The starting design is a nanobody that lies across a helical, glutamate-rich face of its target, the N,N'-diacetylchitobiose-specific phosphotransferase enzyme IIA component from the Terrabacteria group. All structures and outcomes here are computed rather than measured, and real binding may differ.

Target: MEENMQEKLEEIAMMIIANSGQARSDAFAALQEAKKGNFEDAEKILKEAEESLQTAHESHRELLKMDASGEVTQVSILLCHAQDHLMGSALALDLIREMIVLYQK

Starting design: QLQLVESGGGLVQAGGSMRLSCAASGSIDKTLMGWHRQAPGKQRELVAAIVGGVTYYDDSVKGRFTISRDNTKNTVYLQMNSLKVEDTAVYYCARRDVERGPFNRYWGQGTQVTVSS

This is the structural model for those sequences.
């Protein structure tokens, strides 16, 4: 089956952006619940954030495989944007996890 | 077994509207759903895609077509307005995710859209 590589790269980028964005949004929602003292709810939402981030990482792993096989010949602005979303969301999740611990003290 | 079932195609006059539906047998959450089309003698091309709140449209359909999803029904829609004769094609629903092995794309059976002048 023929695969349009430009479409595949765009789809990978969309999956990274969307799932990273969902992870970040859920992480901030979890923090808001922790600020209210709703730590059970905060942890549930944080788990949902972690699942979305895992999906984004899996999509990024596919991008890395394509690059290693020579299928990525240039880094587009879209791919840079997607990786920025991933890295920023991962950092946000890590920081928010620590902030929730601080609110539990 | 993942299944994708398209519906809503048919004959329509140029300038008209039509809505396509694609029902998935499993959750579409976190997955990329898309619509592709194949006109006679041409290669299948991506028309629109959606994952979460992120959408994509081919330039030939921007402003005329809208992709949307209902995660509670595991269904994706393509609202097609201001249809042109060149929109005549078989439209395929497609799904892509990473959880079931390689970054695979799964296809429905297709639904015919015919736009008459």
């Amino acid at each position: 089956m023929e695969e349009n590589m430009q479409e595949k790269l765009e789809e990978i980028a969309m999956m990274i952006i969307a799932n990273s964005g969902q992870a970040r949004s859920d992480a901030f929602a979890a923090l808001q619940e922790a600020k209210k003292g709703n730590f059970e709810d905060a942890e549930k939402i944080l788990k949902e954030a972690e699942e979305s981030l895992q999906t984004a990482h899996e999509s990024h792993r596919e991008l890395l495989k394509m690059d290693a096989s020579g299928e990525v010949t240039q880094v587009s602005i879209l791919l840079c944007h997607a990786q920025d979303h991933l890295m920023g969301s991962a950092l946000a999740l890590d920081l928010i996890r620590e902030m929730i611990v601080l609110y539990q003290k | 077994q993942l299944q994708l079932v398209e519906s809503g195609g048919g004959l329509v006059q140029a300038g008209g509207s039509m809505r396509l539906s694609c029902a998935a047998s499993g959750s579409i959450d976190k997955t990329l759903m898309g619509w592709h089309r194949q006109a006679p003698g041409k290669q299948r091309e991506l028309v629109a895609a959606i994952v979460g709140g992120v959408t994509y449209y081919d330039d030939s359909v921007k402003g005329r077509f809208t992709i949307s999803r209902d995660n509670t029904k595991n269904t994706v829609y393509l609202q097609m307005n201001s249809l042109k004769v060149e929109d005549t094609a078989v439209y395929y629903c497609a799904r892509r995710d990473v959880e079931r092995g390689p970054f695979n794309r799964y296809w429905g059976q297709g639904t015919q859209v015919t736009v008459s002048s």

Numbering is sequential along each chain, not by an antibody scheme. Nanobody residues L32, A49, V51, V54 and Y56 cover a hydrophobic patch formed by target M14, M15 and A18. In CDR3, R96 and R105 pair with glutamates near the target's N-terminus, while K30 in CDR1 reaches target N19.

The first design carries V51I+R96K. V51 touches target M14, M15 and A18, and R96 forms salt bridges with target E3 and E11, close to the like-charged K8. Predicted affinity decreases. I51 loses M15, K96 rests against target E11 and M15 without either salt bridge, and nanobody K30 loses much of its hold. Lysine may be unable to span the two carboxylates, although either mutation could be responsible.

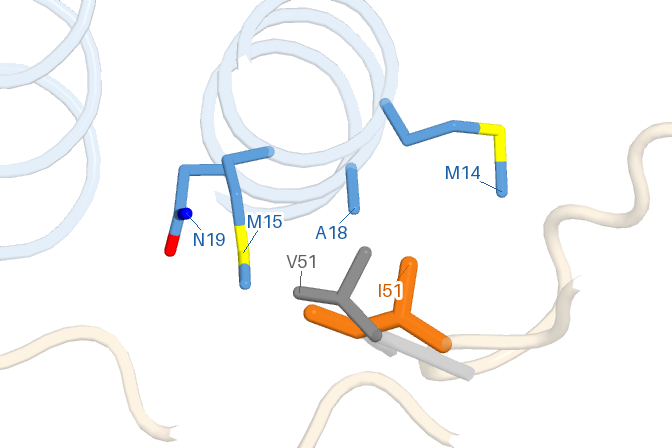
V51I beside target M14, M15, A18 and N19, with the old side chain gray, the new one orange and target residues blue. Here and below, any dashes link polar atoms that lie close in one sampled model; the text follows the consensus of the predictions, so the two can differ.

R96L alone replaces the arginine that bridges target E3 and E11. The predicted effect is strongly negative, and no reliable binding mode emerges. Leucine presumably leaves these glutamates without a compensating charge.

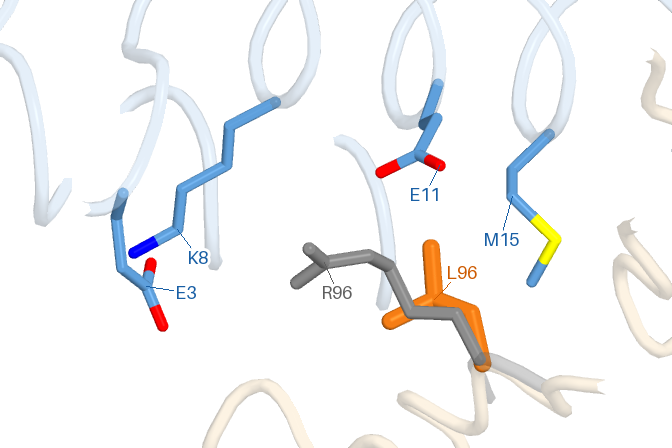
R96L with target E3, K8, E11 and M15.

K30W+G52I alters a lysine that makes a backbone hydrogen bond to target N19 and lies along E51, S52 and T55, and a glycine that grazes target A18. The design underperforms badly in silico and cannot be placed with confidence. Either bulky side chain might crowd the interface.

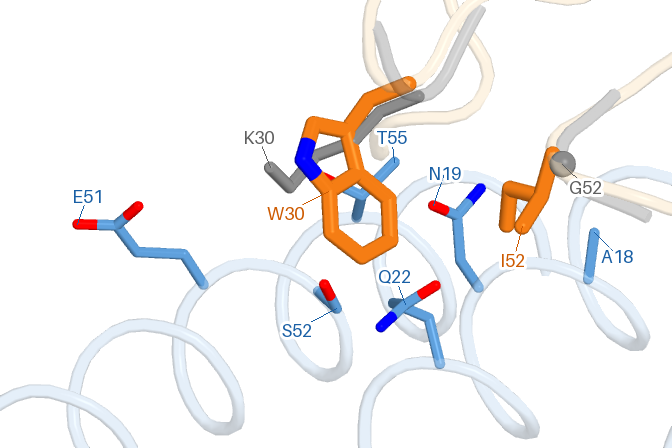
K30W+G52I overlaid on the earlier pose, near target A18, N19, E51, S52 and T55.

R96L+F103L changes both the partner of target E3 and E11 and the ring that sits among target K8, I12, M15 and E62. Predicted affinity decreases sharply, leaving the complex uncertain. Since R96L does this alone, little can be inferred about F103L.

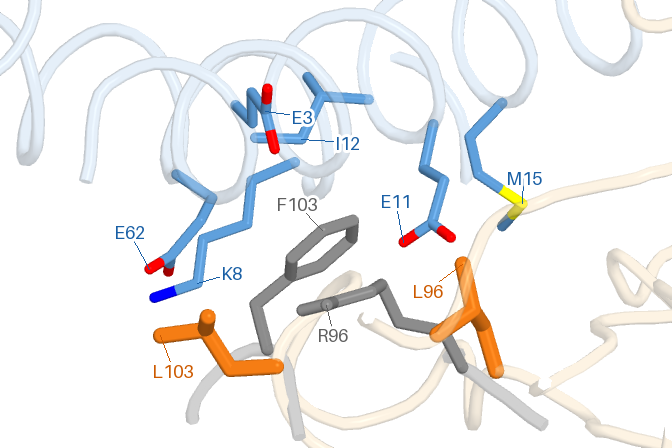
R96L+F103L with target E3, K8, E11, I12, M15 and E62.

K30L+R96H+F103D replaces the residues facing target N19, the E3/E11 pair and the I12/M15 surface, respectively. The combination is predicted to be highly deleterious, and no dependable pose is found. Removing two positive charges and adding a negative one probably suits this acidic face poorly.

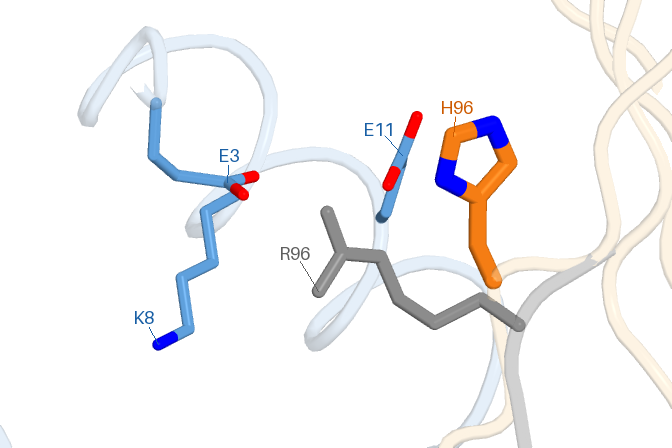
R96H superimposed on the earlier pose, with target E3, K8 and E11.

In L32R+E99Y+F103M, the original leucine touches target E11, M14 and M15, the glutamate brushes target E58, and the phenylalanine covers target I12 and its neighbours. The predicted effect is strongly negative. There is no trustworthy structure to interpret, but a charge in the methionine patch and the loss of the aromatic ring are both plausible causes.

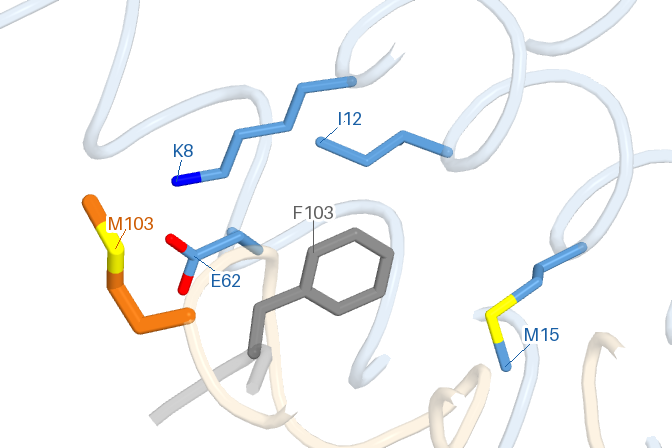
F103M laid onto the earlier pose, among target K8, I12, M15 and E62.

Y56F removes the hydroxyl from a CDR2 tyrosine that leans on target M14. The mutation is predicted to be neutral and is not kept. F56 makes the same contact, suggesting that the hydroxyl contributes little.

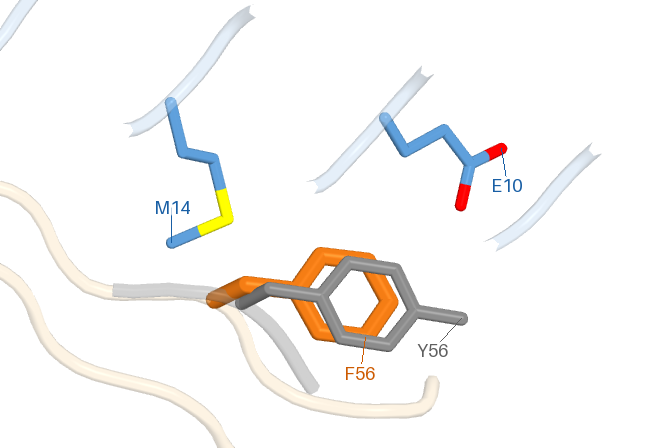
Y56F beside target E10 and M14.

R105G deletes a side chain that forms salt bridges with target E3, E7 and E11. Predicted affinity decreases. G105 has no stable partner, and nanobody K30 loses target N19, E51 and S52. A new hydrogen bond from nanobody Y56 to target E10 apparently cannot make up for the lost charge pairing.

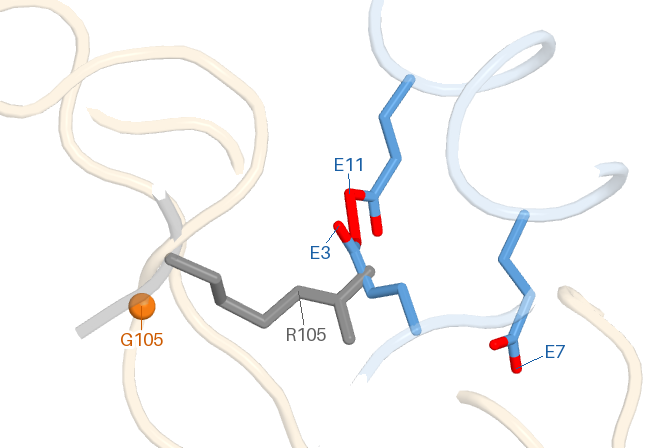
R105G with target E3, E7 and E11.

T31S trims a methyl group from a CDR1 residue in marginal contact with target M15. The design underperforms in silico. S31 makes no persistent contact, and its neighbour K30 again loses target N19, E51 and S52. The branched threonine may help to hold the loop in shape.

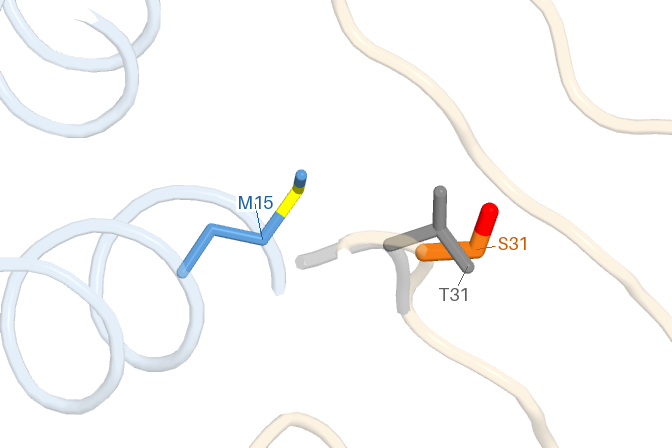
T31S next to target M15.

R96Y puts an aromatic ring in place of the arginine paired with target E3 and E11. Predicted affinity decreases steeply, and the nanobody has no well-defined placement. Together with the leucine, lysine and histidine designs, this suggests that the site needs both the charge and the reach of arginine.

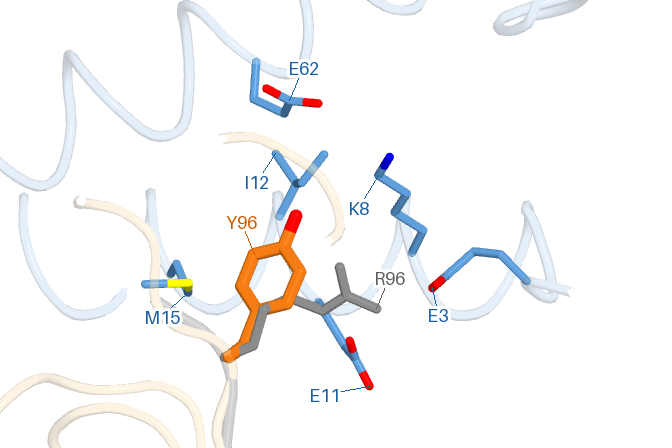
R96Y overlaid on the earlier pose, with target E3, K8, E11, I12, M15 and E62.

K30R+E99K, still made from the starting design, changes the lysine at target N19, E51, S52 and T55 and the glutamate that skims target E58. The predicted effect is positive, and this becomes the running best. R30 keeps the lysine's contacts and adds a salt bridge to target E48, with hydrogen bonds to the E48 backbone and S52. K99 has no steady partner, and nanobody R105 loses its bridge to target E3. The gain could reflect the new bonds, the charge reversal near an acidic surface, or both.

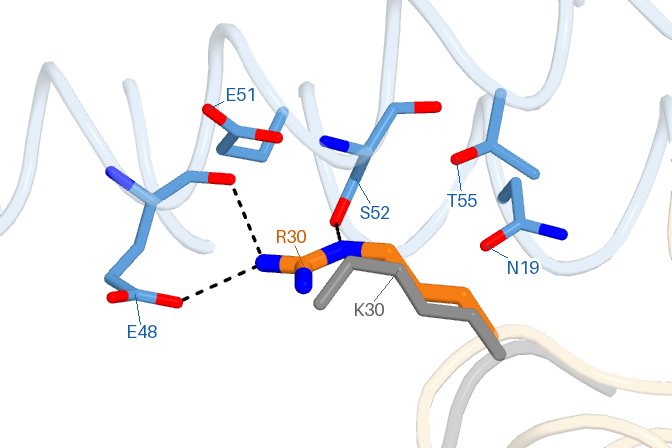
K30R with target N19, E48, E51, S52 and T55.

On this background, Y56R replaces the ring resting on target M14. It is predicted to be beneficial and is carried forward. R56 still lies against M14, so that contact does not explain the gain, but attraction to nearby target E10 may.

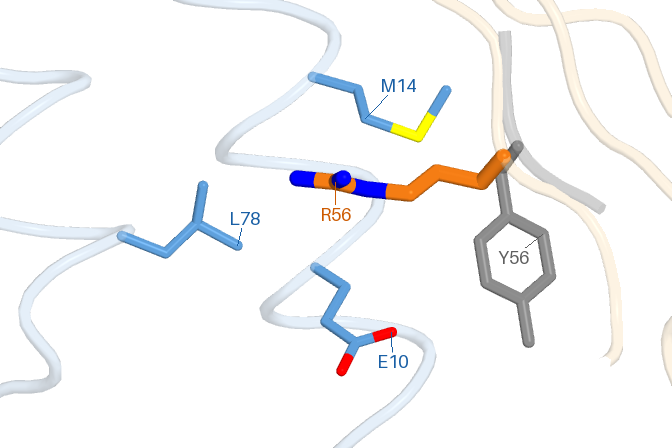
Y56R near target E10, M14 and L78.

L32V+V54I+R56H alters three residues that touch target M14, with L32 also meeting target E11 and M15, and V54 meeting target A18. The design greatly underperforms the running best in silico. V32 no longer reaches M14, whereas H56 and I54 still do, and I54 adds target I17. Poorer coverage of M14, the lost charge or crowding at position 54 could each contribute.

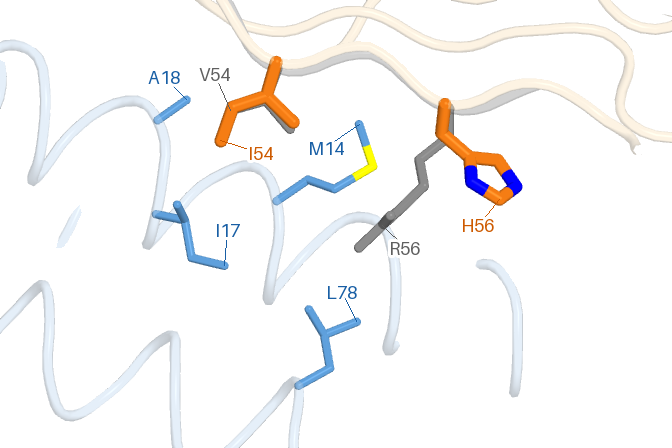
V54I+R56H with target M14, I17, A18 and L78.

R30N shortens the residue that spans target N19, E48, E51, S52 and T55. Predicted affinity decreases. N30 hydrogen-bonds to N19 and S52 but loses E48 and E51, as might be expected of a short, neutral side chain.

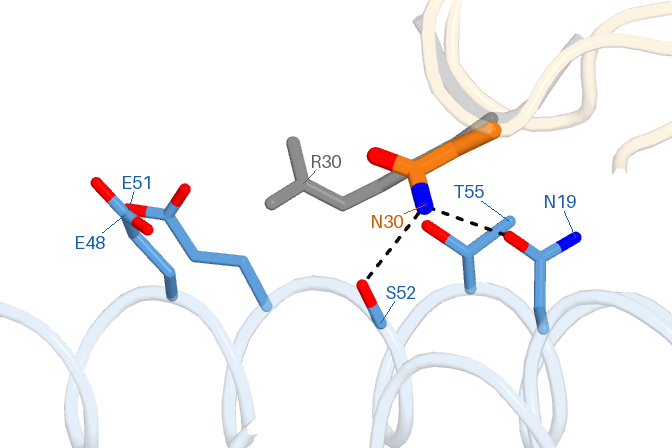
R30N among target N19, E48, E51, S52 and T55.

V54I+R100E+R105S changes the valine on target M14 and A18, an arginine with no lasting contact, and the arginine bridging target E7 and E11. The predicted effect is strongly negative. I54 again adds target I17, while neither E100 nor S105 engages the target. The broken salt bridges and more negative charge are likely causes, though V54I cannot be excluded.

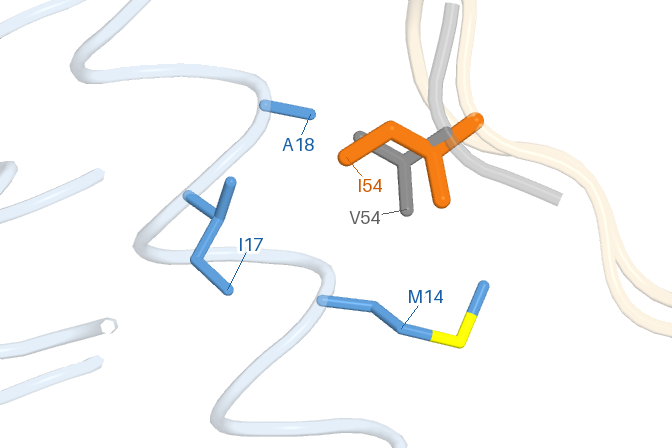
V54I beside target M14, I17 and A18.

R30K+V98P restores lysine where arginine pairs with target E48, and replaces a valine that touches target E58 and S59. Predicted affinity is essentially unchanged, so the running best stands. K30 loses the bonds to E48 and S52, P98 settles against target M15 and T55, and nanobody R96 and K99 gain packing contacts. These may offset the loss, or arginine at position 30 may offer little over lysine.

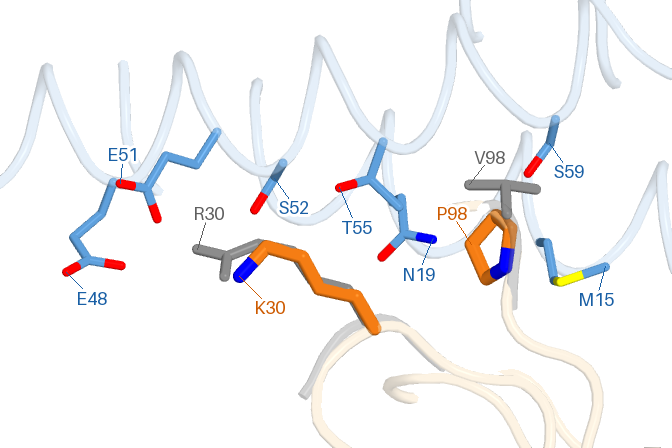
R30K+V98P with target M15, N19, E48, S52, T55 and S59.

R30Y+V98R replaces the same residues, the arginine at target N19 and E48 and the valine at target E58 and S59. The pair is predicted to be severely deleterious, with no credible bound arrangement. As with tryptophan, a ring may fit poorly at position 30, but neither aromatic mutation is tested alone.

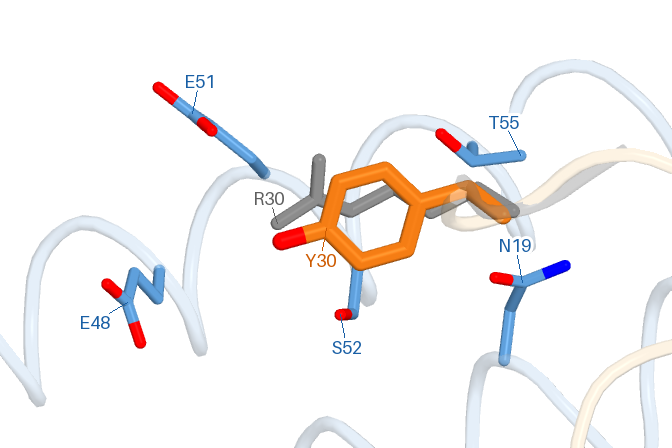
R30Y with target N19, E48, E51, S52 and T55.

V51A+P102K+N104T changes the valine on target M14, M15 and A18, a proline just touching target E62, and an asparagine without a stable partner. It outperforms the running best in silico and replaces it. A51 touches only M14, and neither K102 nor T104 makes a steady contact, but nanobody G101 gains a backbone hydrogen bond to target K65. Removing the proline may let CDR3 adjust, and the added charge may help, although no mutation is isolated.

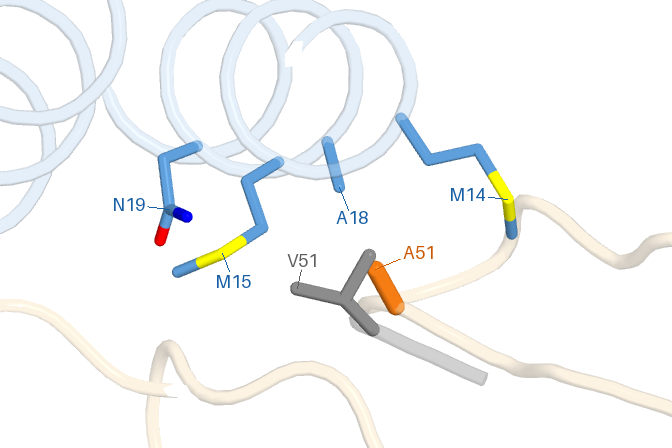
V51A beside target M14, M15, A18 and N19.

The best design overall is therefore K30R+V51A+Y56R+E99K+P102K+N104T. Its predicted affinity is far above that of the start, and its confidently modelled interface includes salt bridges from R56 to target E10 and from R30 to target E48 and E51.

Final design: QLQLVESGGGLVQAGGSMRLSCAASGSIDRTLMGWHRQAPGKQRELVAAIAGGVTRYDDSVKGRFTISRDNTKNTVYLQMNSLKVEDTAVYYCARRDVKRGKFTRYWGQGTQVTVSS

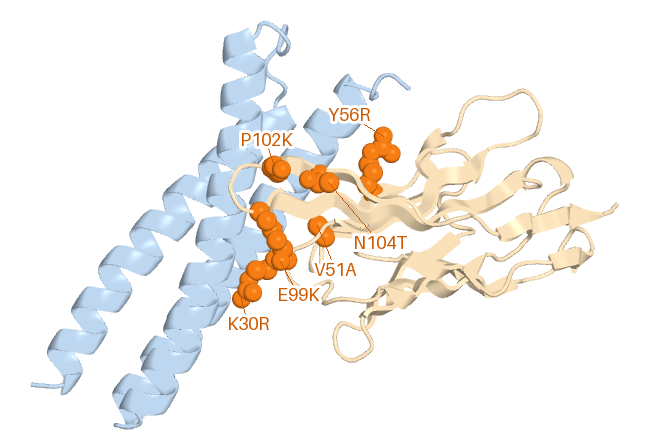
The final complex, with the target pale blue, the nanobody pale orange and side chains that differ from the start as orange spheres.

For this target, the predictions favor a hydrophobic centre bordered by long, positive side chains. The clearest preference is for arginine at binder position 96, facing target E3 and E11, supported by arginine at 105 near target E11 and at 56 near target E10. Position 30 suits arginine or perhaps lysine, with threonine beside it at 31. In the centre, the favored design covers target M14, M15 and A18 with L32 and small nonpolar residues at 49, 51 and 54, and keeps F103 against target I12 and M15, although none of these is varied alone. The predictions argue against replacing R96 or R105 or putting a short, neutral residue at 30 and, more tentatively, against aromatic rings at 30, extra bulk at 51, 52 or 54, and added negative charge in CDR3.